Biochemist: The target is the ATP-dependent Clp protease adapter protein ClpS from Rhodobacterales, and the binder is a nanobody. Both are numbered sequentially along the chains shown.
Target sequence: MSETTVPPKVQTAPETKVRPERPHLYKVILLNDDYTPREFVVTVLMGIFRMTEAEALGVMLTAHRRGACVVAVFTREVAEMKAQQGTEAGQRKGYPLAFTTERED
Starting nanobody: QVQLQESGGGLVQAGGSLRLSCAASGSISNALEMGWYRQAPGKEREFVAGILLIGTTNYADSVKGRFTISRDNAKNTVYLQMNSLKPEDTAVYYCAVDPLGGLSDPSGPRSGSTYWGQGTQVTVSS

A model of the two together, with the target as the first chain:
Amino acid sequence: MSETTVPPKVQTAPETKVRPERPHLYKVILLNDDYTPREFVVTVLMGIFRMTEAEALGVMLTAHRRGACVVAVFTREVAEMKAQQGTEAGQRKGYPLAFTTERED
Amino acid sequence: QVQLQESGGGLVQAGGSLRLSCAASGSISNALEMGWYRQAPGKEREFVAGILLIGTTNYADSVKGRFTISRDNAKNTVYLQMNSLKPEDTAVYYCAVDPLGGLSDPSGPRSGSTYWGQGTQVTVSS
Repeated sequence: MSETTVPPKVQTAPETKVRPERPHLYKVILLNDDYTPREFVVTVLMGIFRMTEAEALGVMLTAHRRGACVVAVFTREVAEMKAQQGTEAGQRKGYPLAFTTERED
Repeated sequence: QVQLQESGGGLVQAGGSLRLSCAASGSISNALEMGWYRQAPGKEREFVAGILLIGTTNYADSVKGRFTISRDNAKNTVYLQMNSLKPEDTAVYYCAVDPLGGLSDPSGPRSGSTYWGQGTQVTVSS
């Protein structure tokens, strides 16, 4: 016959420790459009998001097929900056190119 | 710090050729657009040619067919081959680099993001 003894709950003085909150990560998402030239989309992905040409082509084709494609994941401030840079590059040429951000979790 | 160093200007007879080079140094790489502007005495600076990171080119109508822009991304360098030069091409030629592009925008390049070289003189005698 064996019994498991539950130790008494020891009441200790409260110790409040503040754990640093992990910064949330944010996706940068390329939205498909039918007007921005393919070469320009690839140029933006290579220059701003530092993709190879092959990676950039893959992202562009995925966005075309699915309507959108995740380009990268960063901390919030960096993701917002990169999305704005990509969107502004299109605006300078009069293209509707758009990058948005979305919290990853 | 970004620095742009132009070279290749000079004096040439009408019908002749020159090749300009501009090397970008410092922390700028993979700029979306590199290009050239020019300014003749008493005139506003005007767009000449631009080239995107992937190699797509754009030219002012006045130079189309005579000038060829190219870039070497590994050397961070842009070139302008100028053929069939005319006295009207006489100007100071400025290298321009913009991380976000837009050098050929009709409203002109964006202040605050475009980097400029010091300029190189091109003089075409008749």
Every structure here, and every verdict on binding, is computed by a structure prediction model scoring each variant's interface; nothing has been measured.

Biochemist: The first mutant is I54T+D105S. In the binder's CDR2, I54 rests on target V42. In CDR3, D105 only just reaches target R92. What happens?

Structural biologist: Predicted affinity rises, so both mutations are carried forward in the new running best. T54 still covers V42, and now also touches target T43 and hydrogen-bonds to it. S105 stays at the edge of R92. Elsewhere, binder R110 gains a salt bridge with target E88. A plausible reason is that threonine can offer both a methyl group and a hydroxyl here, but the two mutations came together, so neither can claim the gain.

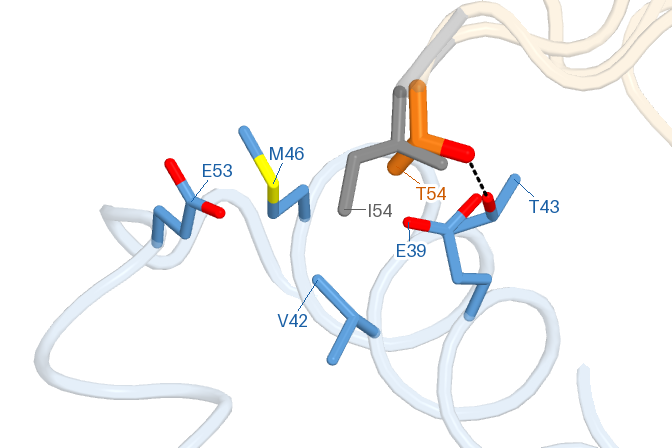
Close-up of I54T near target residues V42 and T43, with the old side chain in gray, the new one in orange and the target's residues in blue. Throughout, dashed lines are the polar contacts of just the one model drawn; a bond that most other predictions lack is treated as absent in the text.

Biochemist: Next is L100N alone. L100, in CDR3, sits against target I48, Q85, E88 and R92. Can a polar side chain of similar size take over?

Structural biologist: This mutant is predicted to bind far worse, and the running best keeps L100. N100 makes only marginal contact with I48, Q85 and A89. The backbone hydrogen bond to R92 passes from binder G101 to G102, and T56 loses its hydrogen bond to target E39. Asparagine is probably too polar to replace leucine's greasy contact.

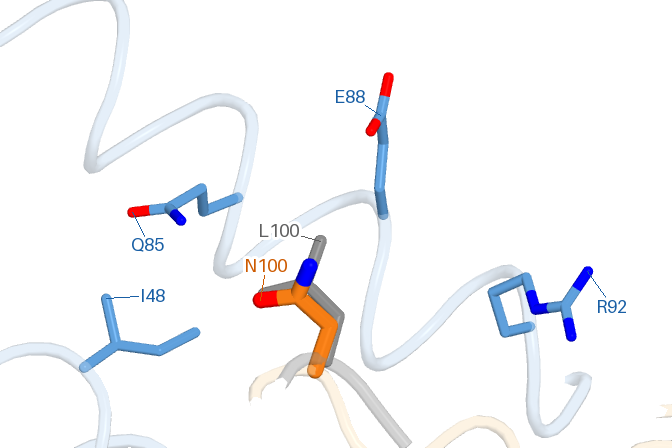
Close-up of L100N with target residues I48, Q85, E88 and R92.

Biochemist: Now L32I+L52Y. L32, in CDR1, touches target T43, V44, G47 and I48. L52, in CDR2, lies on target F40.

Structural biologist: Predicted binding is weaker, though this is not a collapse, and neither mutation is kept. I32 holds T43, V44 and I48 but no longer reaches G47. Y52 covers F40 and adds K93, and T54 gains a hydrogen bond to E39. Against that, binder E33 loses its salt bridge with K93. That lost charge pairing may explain part of the drop, but the pair of mutations can't be separated.

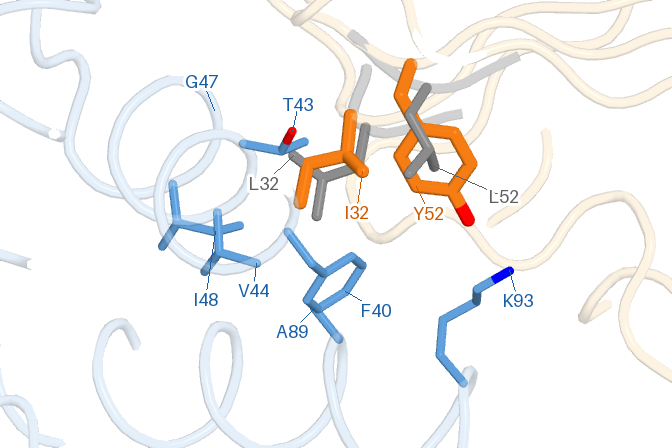
Close-up of L32I and L52Y with target residues including F40, T43, I48 and K93.

Biochemist: Stay at position 32 and try L32E, again starting from a leucine that touches T43, V44, G47 and I48. There are basic residues nearby on the target. Would an acid find one?

Structural biologist: It does, forming a salt bridge with target R92, yet the mutant is expected to be a far weaker binder. The running best is unchanged. The whole nanobody is modelled in a different pose, so the new bridge comes at the cost of the old arrangement. The likely problem is a charge placed where a greasy side chain had been.

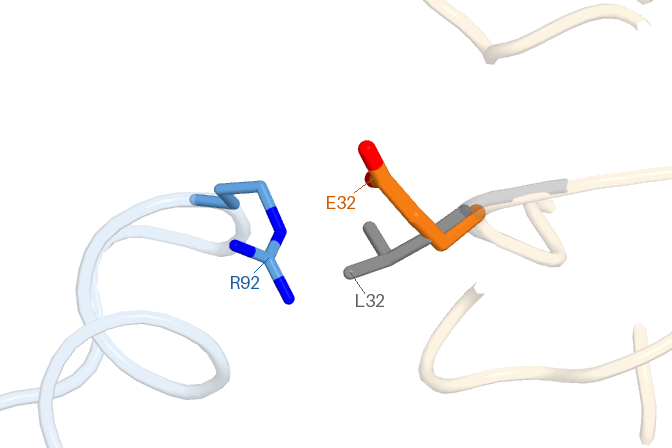
Close-up of L32E near target R92, with the old binder laid onto the new pose.

Biochemist: The next mutant has three CDR3 mutations, L103F+S107G+R110Y. L103 and S107 have no steady contact with the target. R110 bridges E88 and lies along R92, despite sharing its positive charge.

Structural biologist: All three enter the running best, because predicted affinity rises. Y110 still lies against R92, while F103 and G107 remain without steady contacts. Binder S29 gains a hydrogen bond to target R50, and T54 gains one to E39. The salt bridge between E33 and K93 is lost. Removing a positive charge beside R92 probably eases repulsion, but the trio was tested as one, so the credit is shared.

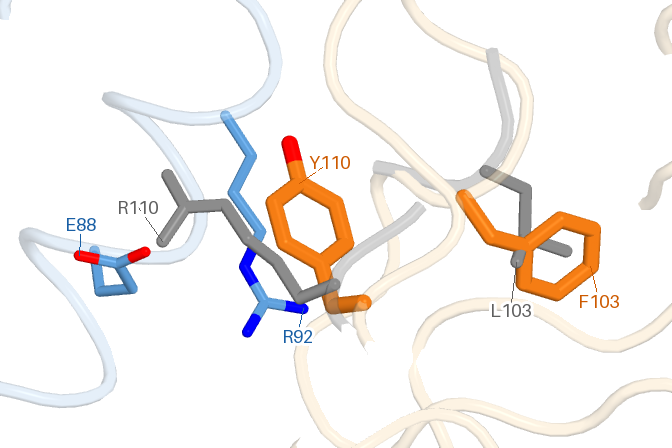
Close-up of R110Y and L103F with target residues E88 and R92.

Biochemist: Then T54V+D98Y+L100I. T54 hydrogen-bonds to E39 and T43 and also touches V42. D98, in CDR3, forms a salt bridge with R92. L100 is still set against I48, Q85, E88 and R92.

Structural biologist: The mutant is predicted to bind far worse, so T54, D98 and L100 all stay. The model can't place it with any confidence, which leaves no new contacts to interpret. D98Y removes the negative charge that pairs with R92, a likely cost, but the blame can't be divided among three mutations.

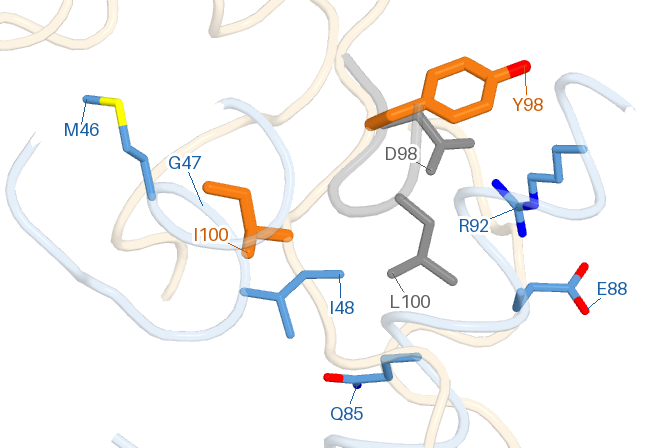
Close-up of L100I and D98Y, laid onto the earlier design's pose, with target residues including I48, E88 and R92.

Biochemist: What about S105D by itself? S105 lies at the fringe of target R92 and K93, both positively charged.

Structural biologist: Despite those charges, predicted binding is much weaker, and S105 stays. No dependable pose emerges for the mutant. The contacts don't explain why the acid does so badly. As the only mutation, though, it is clearly what the model objects to in this background.

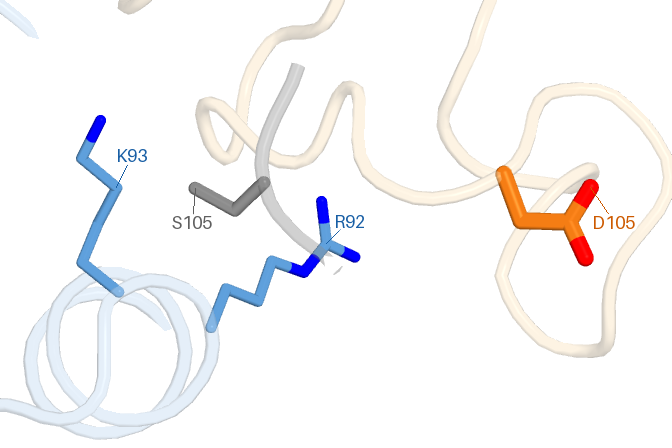
Close-up of S105D, laid onto the earlier design's pose, with target residues R92 and K93.

Biochemist: G101K+Y110N comes next. G101 gives a backbone hydrogen bond to R92, and the ring of Y110 lies against that same arginine.

Structural biologist: Predicted affinity falls steeply, and the running best stands. Where the mutant would sit is uncertain, so its contacts can't be read. One likely factor is that lysine brings a positive charge close to R92. Asparagine also gives up the aromatic ring, and the two effects remain tangled.

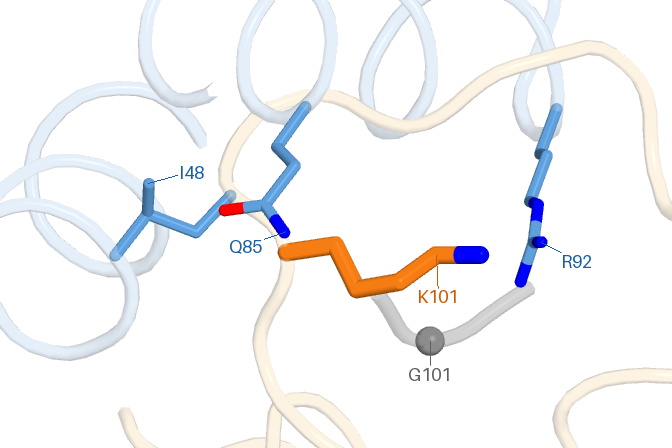
Close-up of G101K, laid onto the earlier design's pose, with target residues I48, Q85 and R92.

Biochemist: Now T54E+G101R. T54 touches E39, V42 and T43, with hydrogen bonds to E39 and T43. G101 still offers its backbone to R92.

Structural biologist: This one is expected to be a far weaker binder, and neither mutation is adopted. Again the model finds no trustworthy placement. Both mutations set like charges near each other, glutamate by target E39 and arginine by target R92. Repulsion is a fair inference, but which mutation does more harm is unknown.

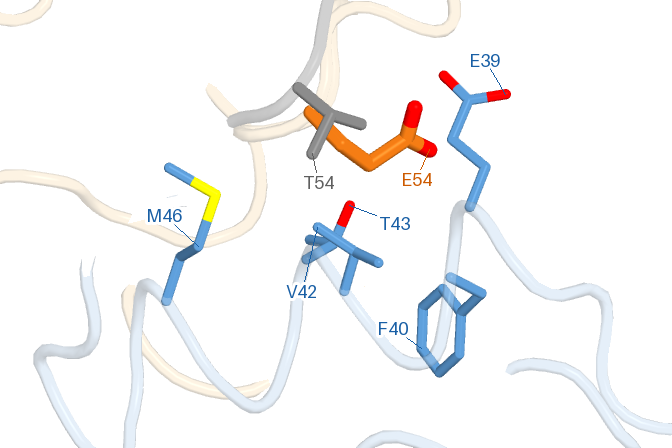
Close-up of T54E, laid onto the earlier design's pose, with target residues including E39, V42 and T43.

Biochemist: S104G is a single mutation in CDR3. In the running best, S104 has no steady contact with the target.

Structural biologist: Predicted binding is stronger, and G104 joins the running best. G104 touches nothing steadily either; the changes lie elsewhere. The E33 salt bridge with K93 returns, L52 rests on F40 again, and F103 gains a backbone hydrogen bond to K93. The S29 hydrogen bond to R50 is lost. Glycine may let the loop settle differently, though the contacts alone can't prove it.

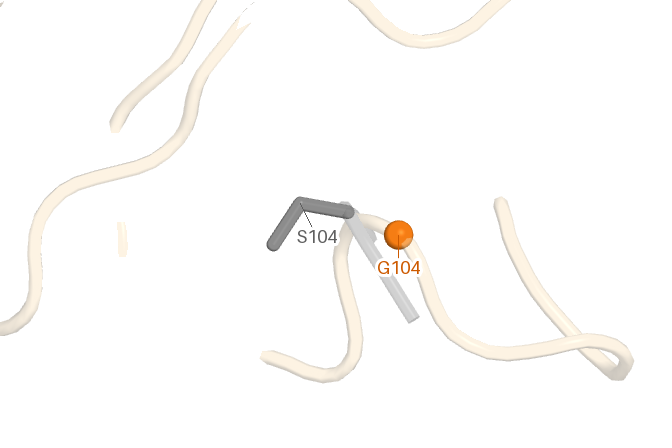
Close-up of S104G, where no target residue is close enough to be drawn.

Biochemist: Take S29K+G101H+Y110R. S29, in CDR1, makes slight contact with target R50. G101 hydrogen-bonds to R92 through its backbone, and Y110 lies on R92.

Structural biologist: The mutant is predicted to bind far worse, and the running best holds. It has no reliable pose. Lysine near R50 and arginine near R92 both put positive charge beside positive charge, a likely handicap. The share due to G101H can't be told.

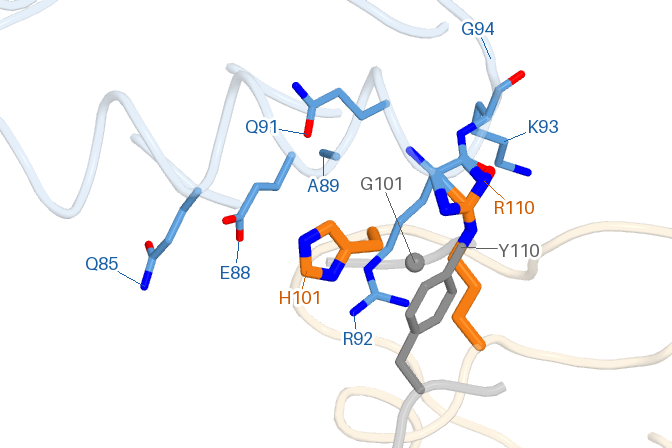
Close-up of G101H and Y110R with target residues including Q85, E88 and R92.

Biochemist: S29D+E33R+L100F mixes charge and size. S29 is near R50, E33 forms its salt bridge with K93, and L100 fills its place among I48, Q85, E88 and R92.

Structural biologist: Predicted affinity drops sharply, and all three original residues remain. The modelled placement is too unsure to show new contacts. E33R would swap an attraction to K93 for a repulsion, which probably hurts. S29D and L100F can't be judged separately.

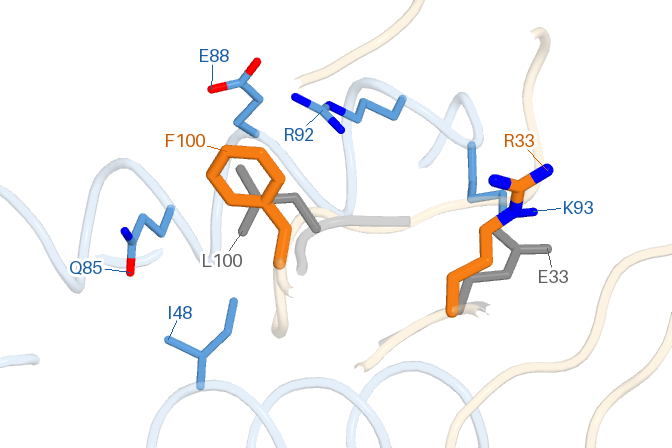
Close-up of L100F and E33R, laid onto the earlier design's pose, with target residues including I48, R92 and K93.

Biochemist: Here is L100F with a different partner, G101S. The old residues are the leucine against I48, Q85, E88 and R92, and the glycine whose backbone bonds to R92.

Structural biologist: Much weaker binding is predicted, and nothing is carried forward. Once more, the pose can't be trusted. Phenylalanine is greasy like leucine but bulkier, so size may be the trouble at 100. Serine at 101 could equally be at fault.

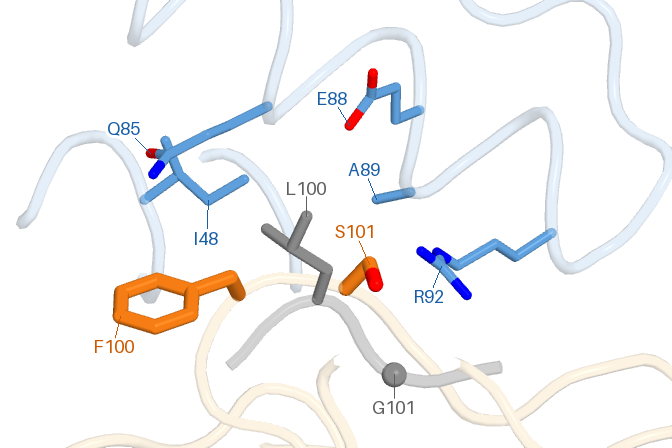
Close-up of L100F and G101S with target residues including I48, Q85, E88 and R92.

Biochemist: Then L100H alone, replacing the same leucine and its contacts with I48, Q85, E88 and R92.

Structural biologist: It is expected to be a far weaker binder, so L100 stays. The model doesn't settle on a pose. With no second mutation to share the blame, the loss belongs to histidine, which is probably too polar for this spot.

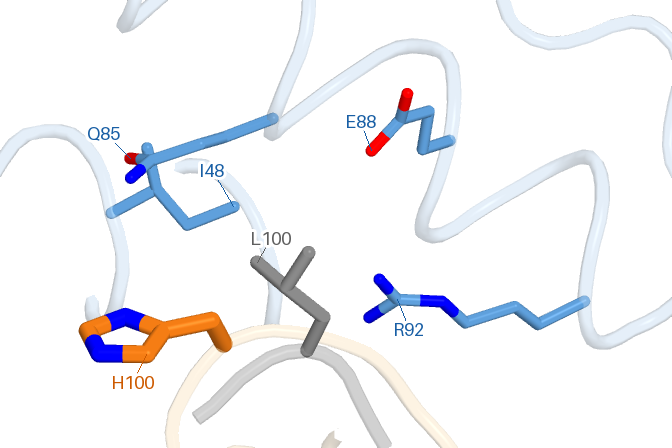
Close-up of L100H with target residues I48, Q85, E88 and R92.

Biochemist: Does L100H fare any differently with D98Q beside it? D98 is the salt-bridge partner of R92.

Structural biologist: No, predicted binding is again far weaker than the running best's, which is kept. The mutant's position is unresolved. Glutamine has no charge to pair with R92, but L100H is damaging alone, so D98Q's own effect stays hidden.

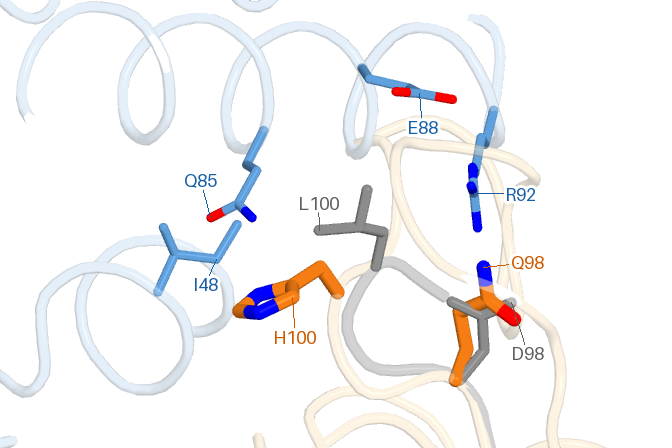
Close-up of L100H and D98Q, laid onto the earlier design's pose, with target residues I48, Q85, E88 and R92.

Biochemist: And L53V+S105W? L53, in CDR2, covers target M46. The side chain of S105 now hydrogen-bonds to the backbone of R92.

Structural biologist: Predicted affinity falls heavily, and both mutations are dropped. No firm pose is available. Valine is shorter than leucine, and tryptophan is far bulkier than serine and lacks its hydroxyl. Either could cost contacts, and the pair can't be split.

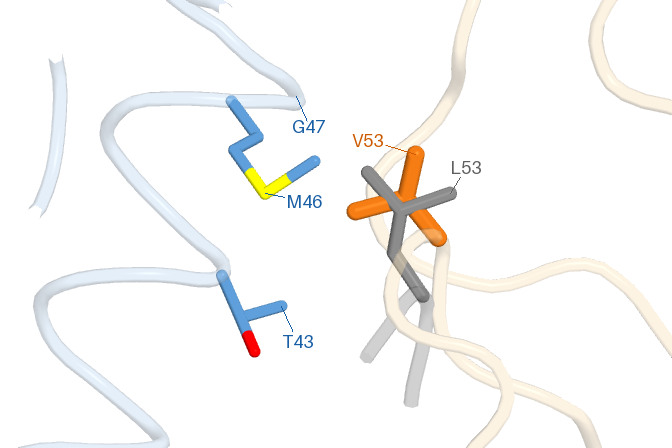
Close-up of L53V with target residues T43, M46 and G47.

Biochemist: So which design finishes as the overall best?

Structural biologist: The S104G mutant does. It carries I54T+L103F+S104G+D105S+S107G+R110Y relative to the start, and is predicted to bind far better than the starting nanobody.
Final nanobody: QVQLQESGGGLVQAGGSLRLSCAASGSISNALEMGWYRQAPGKEREFVAGILLTGTTNYADSVKGRFTISRDNAKNTVYLQMNSLKPEDTAVYYCAVDPLGGFGSPGGPYSGSTYWGQGTQVTVSS

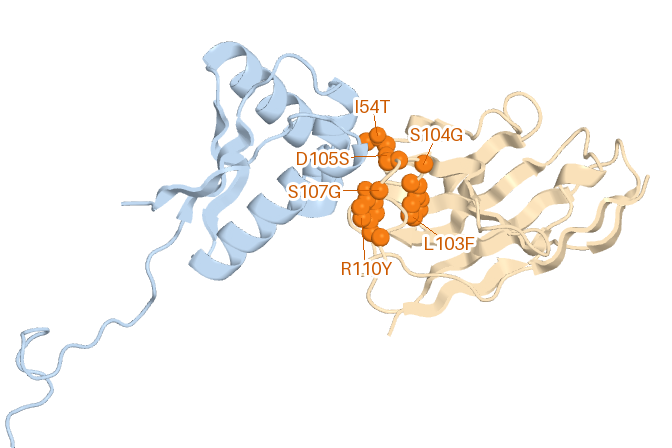
The whole final complex, with the target in pale blue, the binder in pale orange and the side chains that differ from the start as orange spheres.

Biochemist: What do the predictions favor in a binder for this target?

Structural biologist: They favor greasy side chains at binder positions 32 and 100, over the target helix surface around T43, V44, I48 and E88. Glutamate at 32, and asparagine or histidine at 100, each do great harm alone. Isoleucine and phenylalanine at 100 also fail, but only in company. L53 on M46 and L52 on F40 extend the greasy contact, with less evidence behind them.

Around R92 and K93, the predictions favor acids at 98 and 33, though neither was tested alone, and one improved design lacks the E33 bridge. Tyrosine suits 110, again judged only in combinations. Keep glycine at 101, where lysine, arginine, histidine and serine all appear in failed mutants, always with partners. Small residues suit 104 and 105: S104G helps by itself, and S105D is badly tolerated by itself. Threonine at 54 serves the E39, V42 and T43 patch, while valine and glutamate there appear only in failed mixtures.

What to avoid, then, is polar or charged replacements for L32 and L100, and probably extra positive charge beside R92 and K93. An acid isn't automatically welcome near those residues either, as position 105 shows.